Fitting a nanobody to a Chitinophagaceae protein

The surface covered by this nanobody consisted of hydrophobic helix faces, some acidic side chains and a loop with exposed backbone. It belonged to a putative nucleic acid-binding protein from Chitinophagaceae.

Target sequence: MKVFLDINIVLDFLLKRPSFDDEAMDIFKLLYKKEIDGYLSAVSYTQIGYYLQKYVGKPAAKEILRDLNKLFTTVTVDNRVLEEALDSAIKDFDDAVQYASALSVSNLYCIITRDKKDFKSSQIIIQSPKEFINAFNH

Starting nanobody: QVQLQESGGGLVQPGGSLRLSCAASGTLFSLFALGWYRQAPGKERELVASISPLGNTYYAESVEGRFTISRDNVKNTLYLQMNSLKPEDTAMYYCRDFISGSWGQGTQVTVSS

The predicted pose of the binder on its target:
């Protein structure tokens, strides 16, 4: 089962203190166990890296980015993905690039995001973390 | 595939200090959500402290202000600094990775005069 993660799900996981009812953590458990195949846009790495350097500094941020690159399949962003994002009805360009990246993944099951309204023109199933975990357990 | 090894336990007097270490083997340490648990004789294992990949912490009320959890992602090591130790802190202490579900073997902490 292939899933594409919105950058905010990755940031939620990295920031949130561990708790019993953390759907972002539950998704990362499934990724670690290889029960799902996780996808991130290559652009998400630069944005995550910029954010992480402010929290933990450059050396620690690099280790996190390296481990994310081991855990996920990275979707390249070439001219075709950028043209798809530029032609998109999605208003936020960063979201449009993520969506266009997800379109390039064959047999993608869904995009996981907190903000479904940001992806309203969906050829792809859009699920919240809670919706995904609930559906996966059925 | 993840192996966790605790160290730094021992016998200490009330009011003393200990620093526990948990060395992790394997990959993906920087993505681990990590915690320390303890189990006193005849009691259930309880969460003492936890730490997110970016360093957000949780502490059980019984140890807040006395214990400090920390991590070193370069050394792949989790720490618990325990200050102002009390006899009720006597337990076997375990580290855990919440992502893999792995446990260490434990290190004994005994607080006695």
């Amino acid at each position: 089962m292939k899933v594409f993660l919105d950058i905010n799900i990755v940031l939620d996981f990295l920031l949130k203190r561990p708790s019993f009812d953390d759907e972002a953590m539950d998704i990362f458990k499934l990724l670690y166990k290889k029960e799902i195949d996780g996808y991130l846009s290559a652009v998400s790495y630069t944005q995550i890296g910029y954010y992480l350097q402010k929290y933990v500094g450059k050396p620690a941020a690099k280790e996190i980015l390296r481990d994310l690159n081991k855990l996920f399949t990275t979707v390249t962003v070439d001219n075709r993905v950028l043209e798809e994002a530029l032609d998109s009805a999605i208003k936020d360009f960063d979201d449009a690039v993520q969506y266009a990246s997800a379109l390039s993944v064959s047999n993608l099951y869904c995009i996981i995001t907190r903000d479904k309204k940001d992806f309203k023109s969906s050829q792809i199933i859009i699920q919240s973390p809670k919706e995904f975990i609930n559906a996966f357990n059925h | 595939q993840v192996q966790l090894q605790e160290s730094g336990g021992g016998l200490v007097q009330p009011g003393g200090s200990l620093r526990l270490s948990c060395a992790a083997s394997g990959t993906l340490f920087s993505l681990f959500a990590l915690g320390w648990y303890r189990q006193a004789p005849g009691k259930e294992r309880e969460l003492v402290a936890s730490i997110s990949p970016l360093g957000n912490t949780y502490y059980a009320e019984s140890v807040e202000g006395r214990f400090t959890i920390s991590r070193d992602n370069v050394k792949n090591t989790l720490y618990l600094q325990m200050n102002s130790l009390k006899p009720e802190d006597t337990a076997m202490y375990y580290c855990r990775d919440f992502i893999s579900g792995s446990w260490g073997q434990g290190t004994q902490v005994t607080v006695s005069s």

Initially, the binder's CDR1 loop lay along the target helix from E63 to L71, CDR2 met target L14 through P18, and CDR3 reached target F13, M25, F28 and Y32. Below, residues belong to the binder unless marked as the target's. All structures and outcomes here were computed, with no assay behind them. Each trial was compared with the baseline, the best design up to that point.

Trial 1 introduced S52→D, which was predicted to hurt binding badly. In CDR2, serine had hydrogen-bonded to the backbone of target L14. Aspartate rested against target K16 instead, and L54 also lost its backbone bond to target L14. Aspartate cannot donate a hydrogen bond as serine does, which may explain the damage.

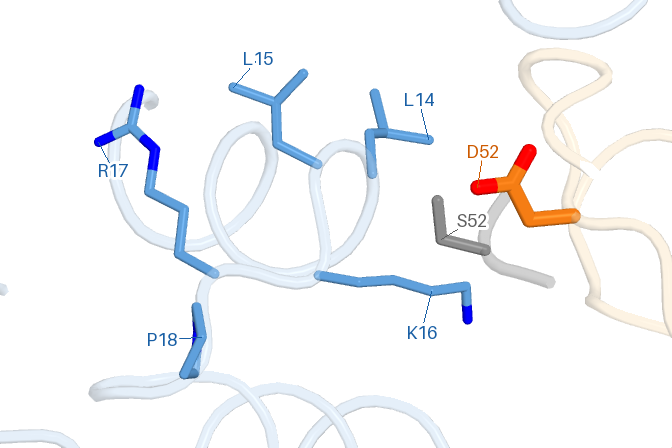
S52→D beside target L14 through P18, with the old side chain gray, the new one orange and target residues blue. In every panel, a dashed line is a polar contact in that particular model; the text follows the consensus of the predictions, so the two can differ.

With N56→Y in trial 2, predicted binding was poorer. This CDR2 position kept its contact with target R17 but lost a hydrogen bond to the backbone of target L15. The ring may simply have been too bulky beside the target loop.

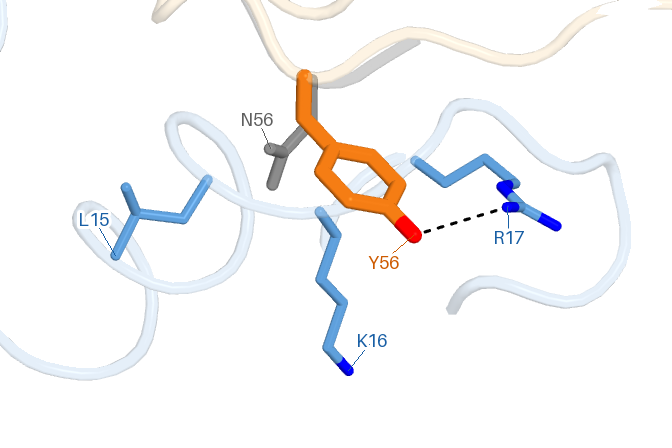
N56→Y near target L15, K16 and R17.

In trial 3, L54→Y made the modelled binder far inferior to the baseline. This CDR2 leucine had nestled among target L14, L15, L52, Y55 and V56. The variant could not be placed reliably, perhaps because tyrosine was too large for that hydrophobic pocket.

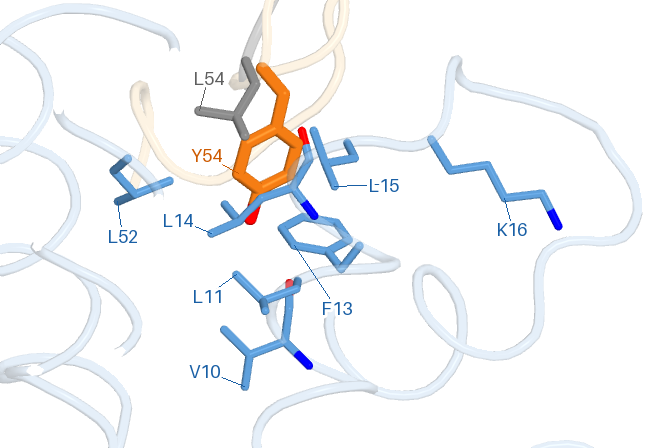
L54→Y laid onto the earlier pose, near target F13, L14, L15 and L52.

Carrying I51→K, the binder in trial 4 was expected to bind much less strongly. Both side chains only grazed target P18, so the contacts did not explain the drop. Lysine may have disturbed the hydrophobic support beneath CDR2.

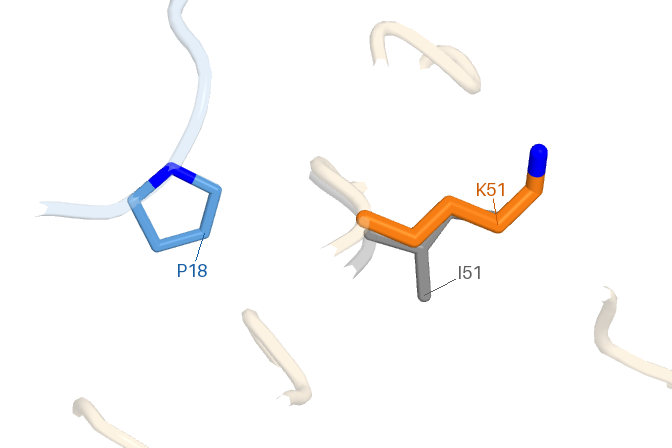
I51→K with target P18.

Trial 5 was S52→T: computed binding deteriorated sharply. Threonine kept a hydroxyl yet lost the bond to target L14, while P53 slipped off target F13 and L54 off target V56. Even one extra methyl group apparently crowded this site.

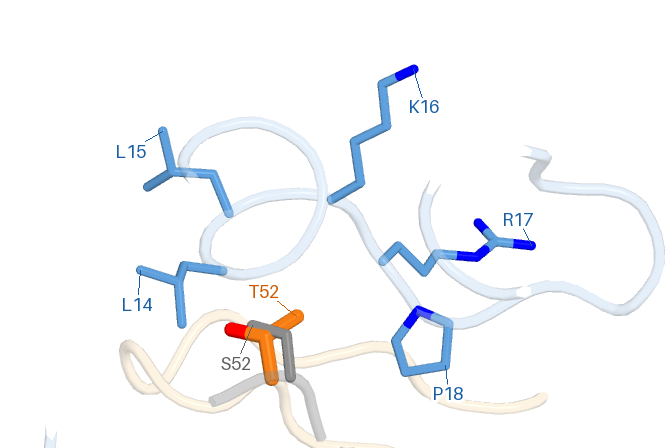
S52→T beside target L14 through P18.

The trial 6 variant, with T57→F and I99→R, was predicted to bind far less tightly. Position 57 in CDR2 remained peripheral. In CDR3, I99 had lain against target F13, F28 and Y32. Arginine left the latter two, bonded to the backbone of target F13, touched target K16 and formed a salt bridge with target D21. The binder also changed pose. New polar contacts seemingly could not replace the hydrophobic fit, though either mutation could have been responsible.

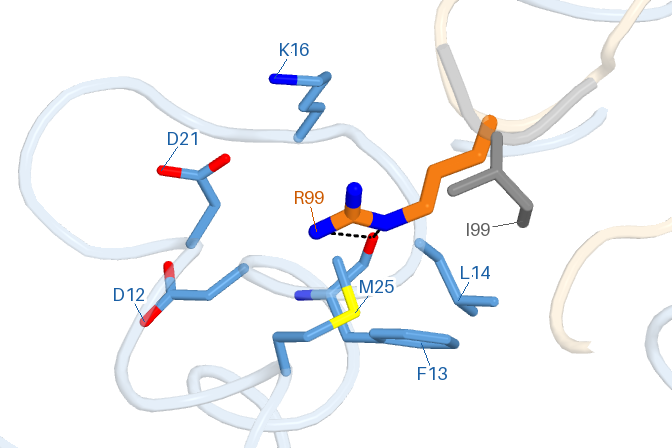
I99→R near target F13, K16 and D21, with the old binder laid onto the new pose.

Trial 7 brought L31→P, which greatly hurt modelled binding. Leucine had anchored CDR1 against target D67, L68 and L71, whereas proline held no consistent contact. Neighboring S30 lost its contact with target I64 and a hydrogen bond to target D67, suggesting a distorted loop. New framework contacts from N73 and V74 did not compensate.

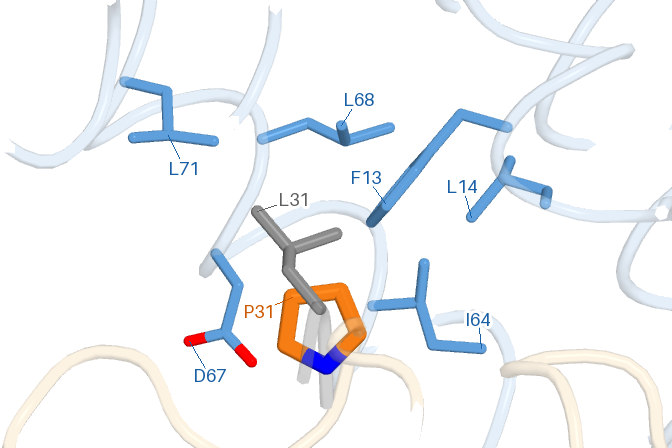
L31→P facing target I64, D67, L68 and L71.

When N56→G was made in trial 8, predicted binding was better. Glycine gave up asparagine's hydrogen bond to the backbone of target L15, but S52 gained one there, and V74 reached target P59. Taken with the tyrosine result, this suggested that room or flexibility mattered most at position 56. G56 joined the baseline.

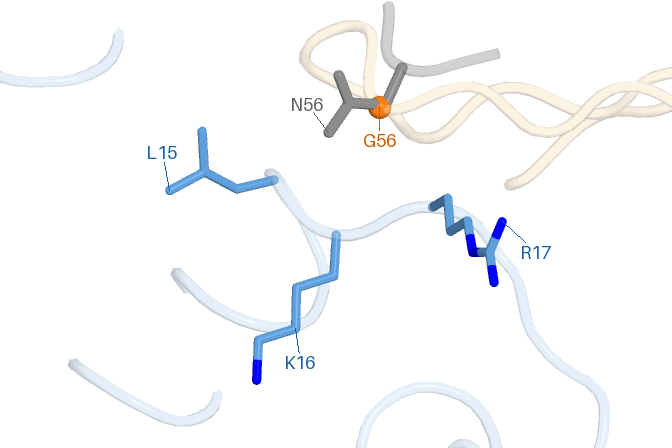
N56→G near target L15, K16 and R17.

In trial 9, F29→R and P53→V made the binder superior in the predictions. In CDR1, F29 had only brushed target D67, while arginine formed a salt bridge with target E63. V53 kept proline's contacts with target F13 and L14 and added target I64. It also made a backbone hydrogen bond to target L14, plausibly through the amide hydrogen that proline lacks. Among other shifts, A33 moved from target P18 to target M25, and L31 left target L71. Both mutations were carried forward, their separate contributions unknown.

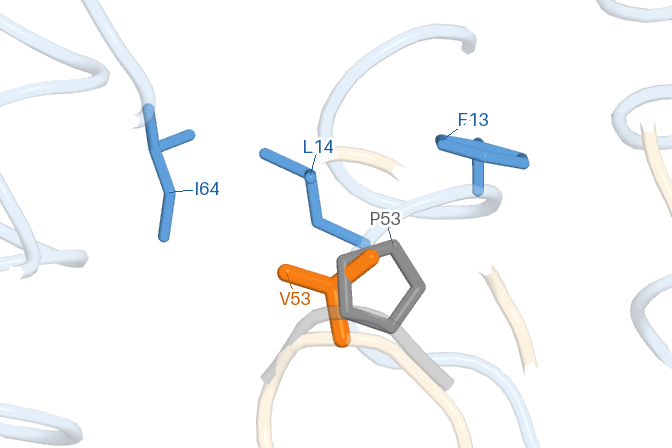
P53→V with target F13, L14 and I64.

Given S50→M in trial 10, the nanobody was expected to bind far more weakly. The small CDR2 serine had sat just at the edge of target P18. Methionine yielded no dependable pose, possibly because a long side chain had no room there.

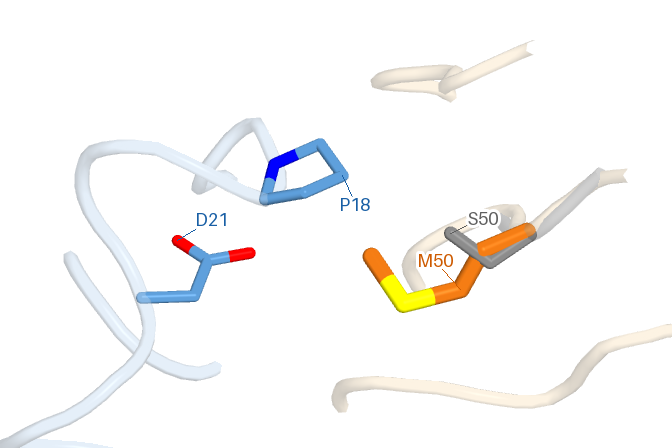
S50→M laid onto the earlier pose, near target P18 and D21.

Trial 11 paired V53→A with Y58→G: computed binding held about steady. Alanine lost valine's close contacts and backbone bond, and glycine removed a CDR2 ring from target P18. Meanwhile, A33 regained target P18, which may have compensated. Neither larger side chain seemed essential, but the baseline stayed as it was.

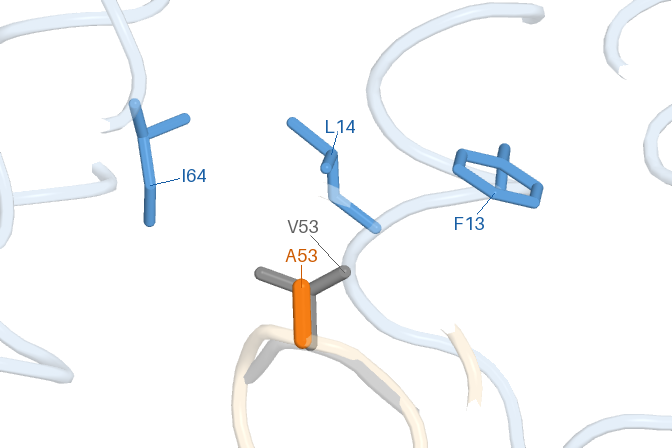
V53→A with target F13, L14 and I64.

The L54→I variant of trial 12 formed a much weaker predicted complex. Isoleucine still touched target L15, Y55 and V56, but lost target L14 and L52, along with the backbone bond. Both hydrogen bonds from S52 and the R29 salt bridge also disappeared. Branching closer to the backbone probably kept CDR2 from seating properly.

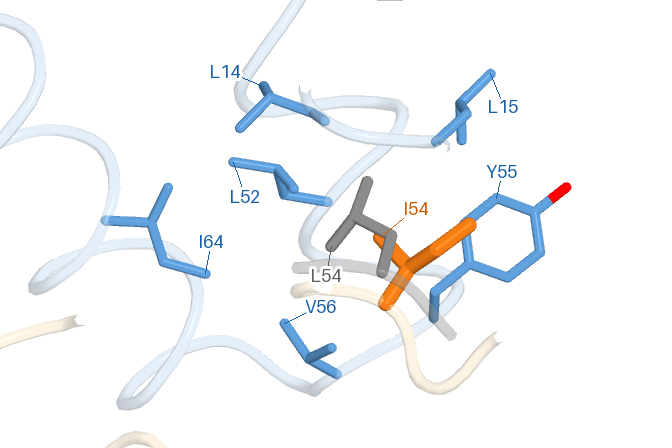
L54→I among target L14, L15, L52, Y55 and V56.

Trial 13 introduced A33→P, which helped predicted binding. At the end of CDR1, alanine had rested on target M25, and proline extended this to target F13 and P18. Nearby, F32 gained target F13, and L28 and L31 reached target L71, although a few contacts went, including the S30 bond to the backbone of target E63. The rigid, nonpolar ring likely filled a hollow and steadied the loop. P33 entered the baseline.

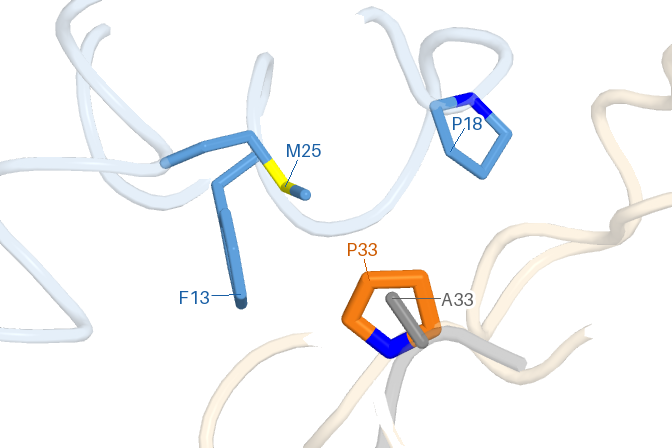
A33→P with target F13, P18 and M25.

With F32→Y and S52→D in trial 14, modelled binding was far poorer. The new CDR1 tyrosine kept target Y32 but lost target F13. Aspartate touched target L15 and K16 without serine's hydrogen bonds, and the V53 backbone bond and R29 salt bridge vanished. Aspartate was the likelier culprit, having done harm alone, while tyrosine's effect remained unresolved.

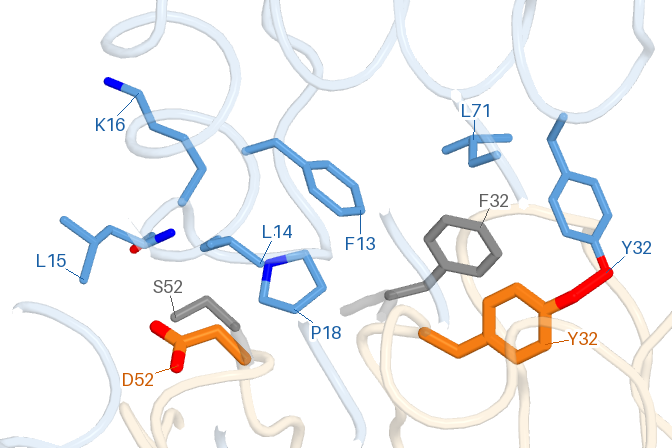
S52→D and F32→Y near target F13, L14, L15, K16 and Y32.

In trial 15, I51→Y and I99→Y left the binder far inferior in predicted binding. I51 had hardly met the target, while I99 had fitted among target F13, M25, F28, K29 and Y32. No reliable pose emerged. The rings might have overfilled that pocket, disrupted CDR2, or both.

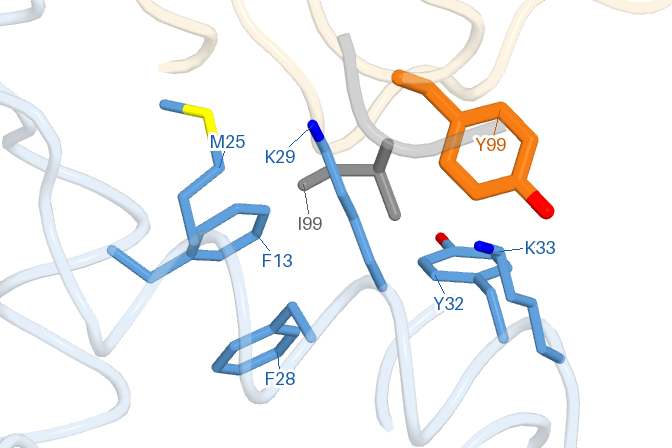
I99→Y near target F13, M25, F28, K29 and Y32.

The best design came from trial 13. It carried F29→R, A33→P, P53→V and N56→G, had a confidently modelled interface, and was predicted to bind far better than the start.

Final nanobody: QVQLQESGGGLVQPGGSLRLSCAASGTLRSLFPLGWYRQAPGKERELVASISVLGGTYYAESVEGRFTISRDNVKNTLYLQMNSLKPEDTAMYYCRDFISGSWGQGTQVTVSS

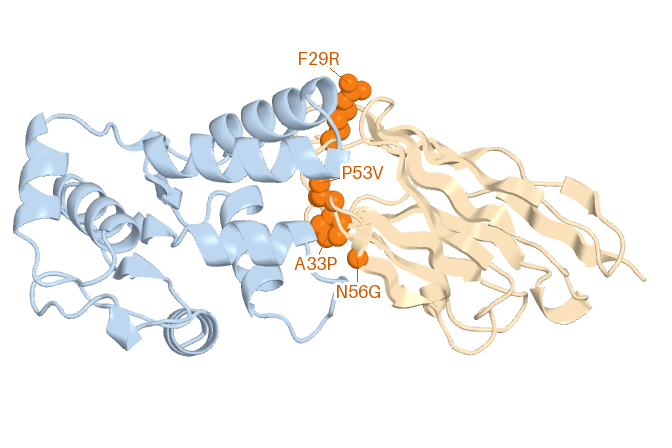
The final complex, with the target pale blue, the binder pale orange and side chains that differ from the start as orange spheres.

Against this target, the predictions favored a compact CDR2 that hydrogen-bonded to the backbone of target L14 and L15. That meant serine at 52, leucine in the pocket at 54, glycine at 56 and a small residue at 50, with more latitude at 53. In CDR1, they favored L31 against the helix, S30 bonding to target D67, and proline at 33. R29 offered a charge partner for target E63, though it was only tested alongside V53. In CDR3, hydrophobic I99 occupied the aromatic patch, and both paired mutations that replaced it fared badly.

The changes to avoid were charge or branching at 52, a different shape at 54, bulk at 50 or 56, proline at 31 and lysine in place of I51. Close to the target's backbone, even a conservative swap could carry a large predicted cost.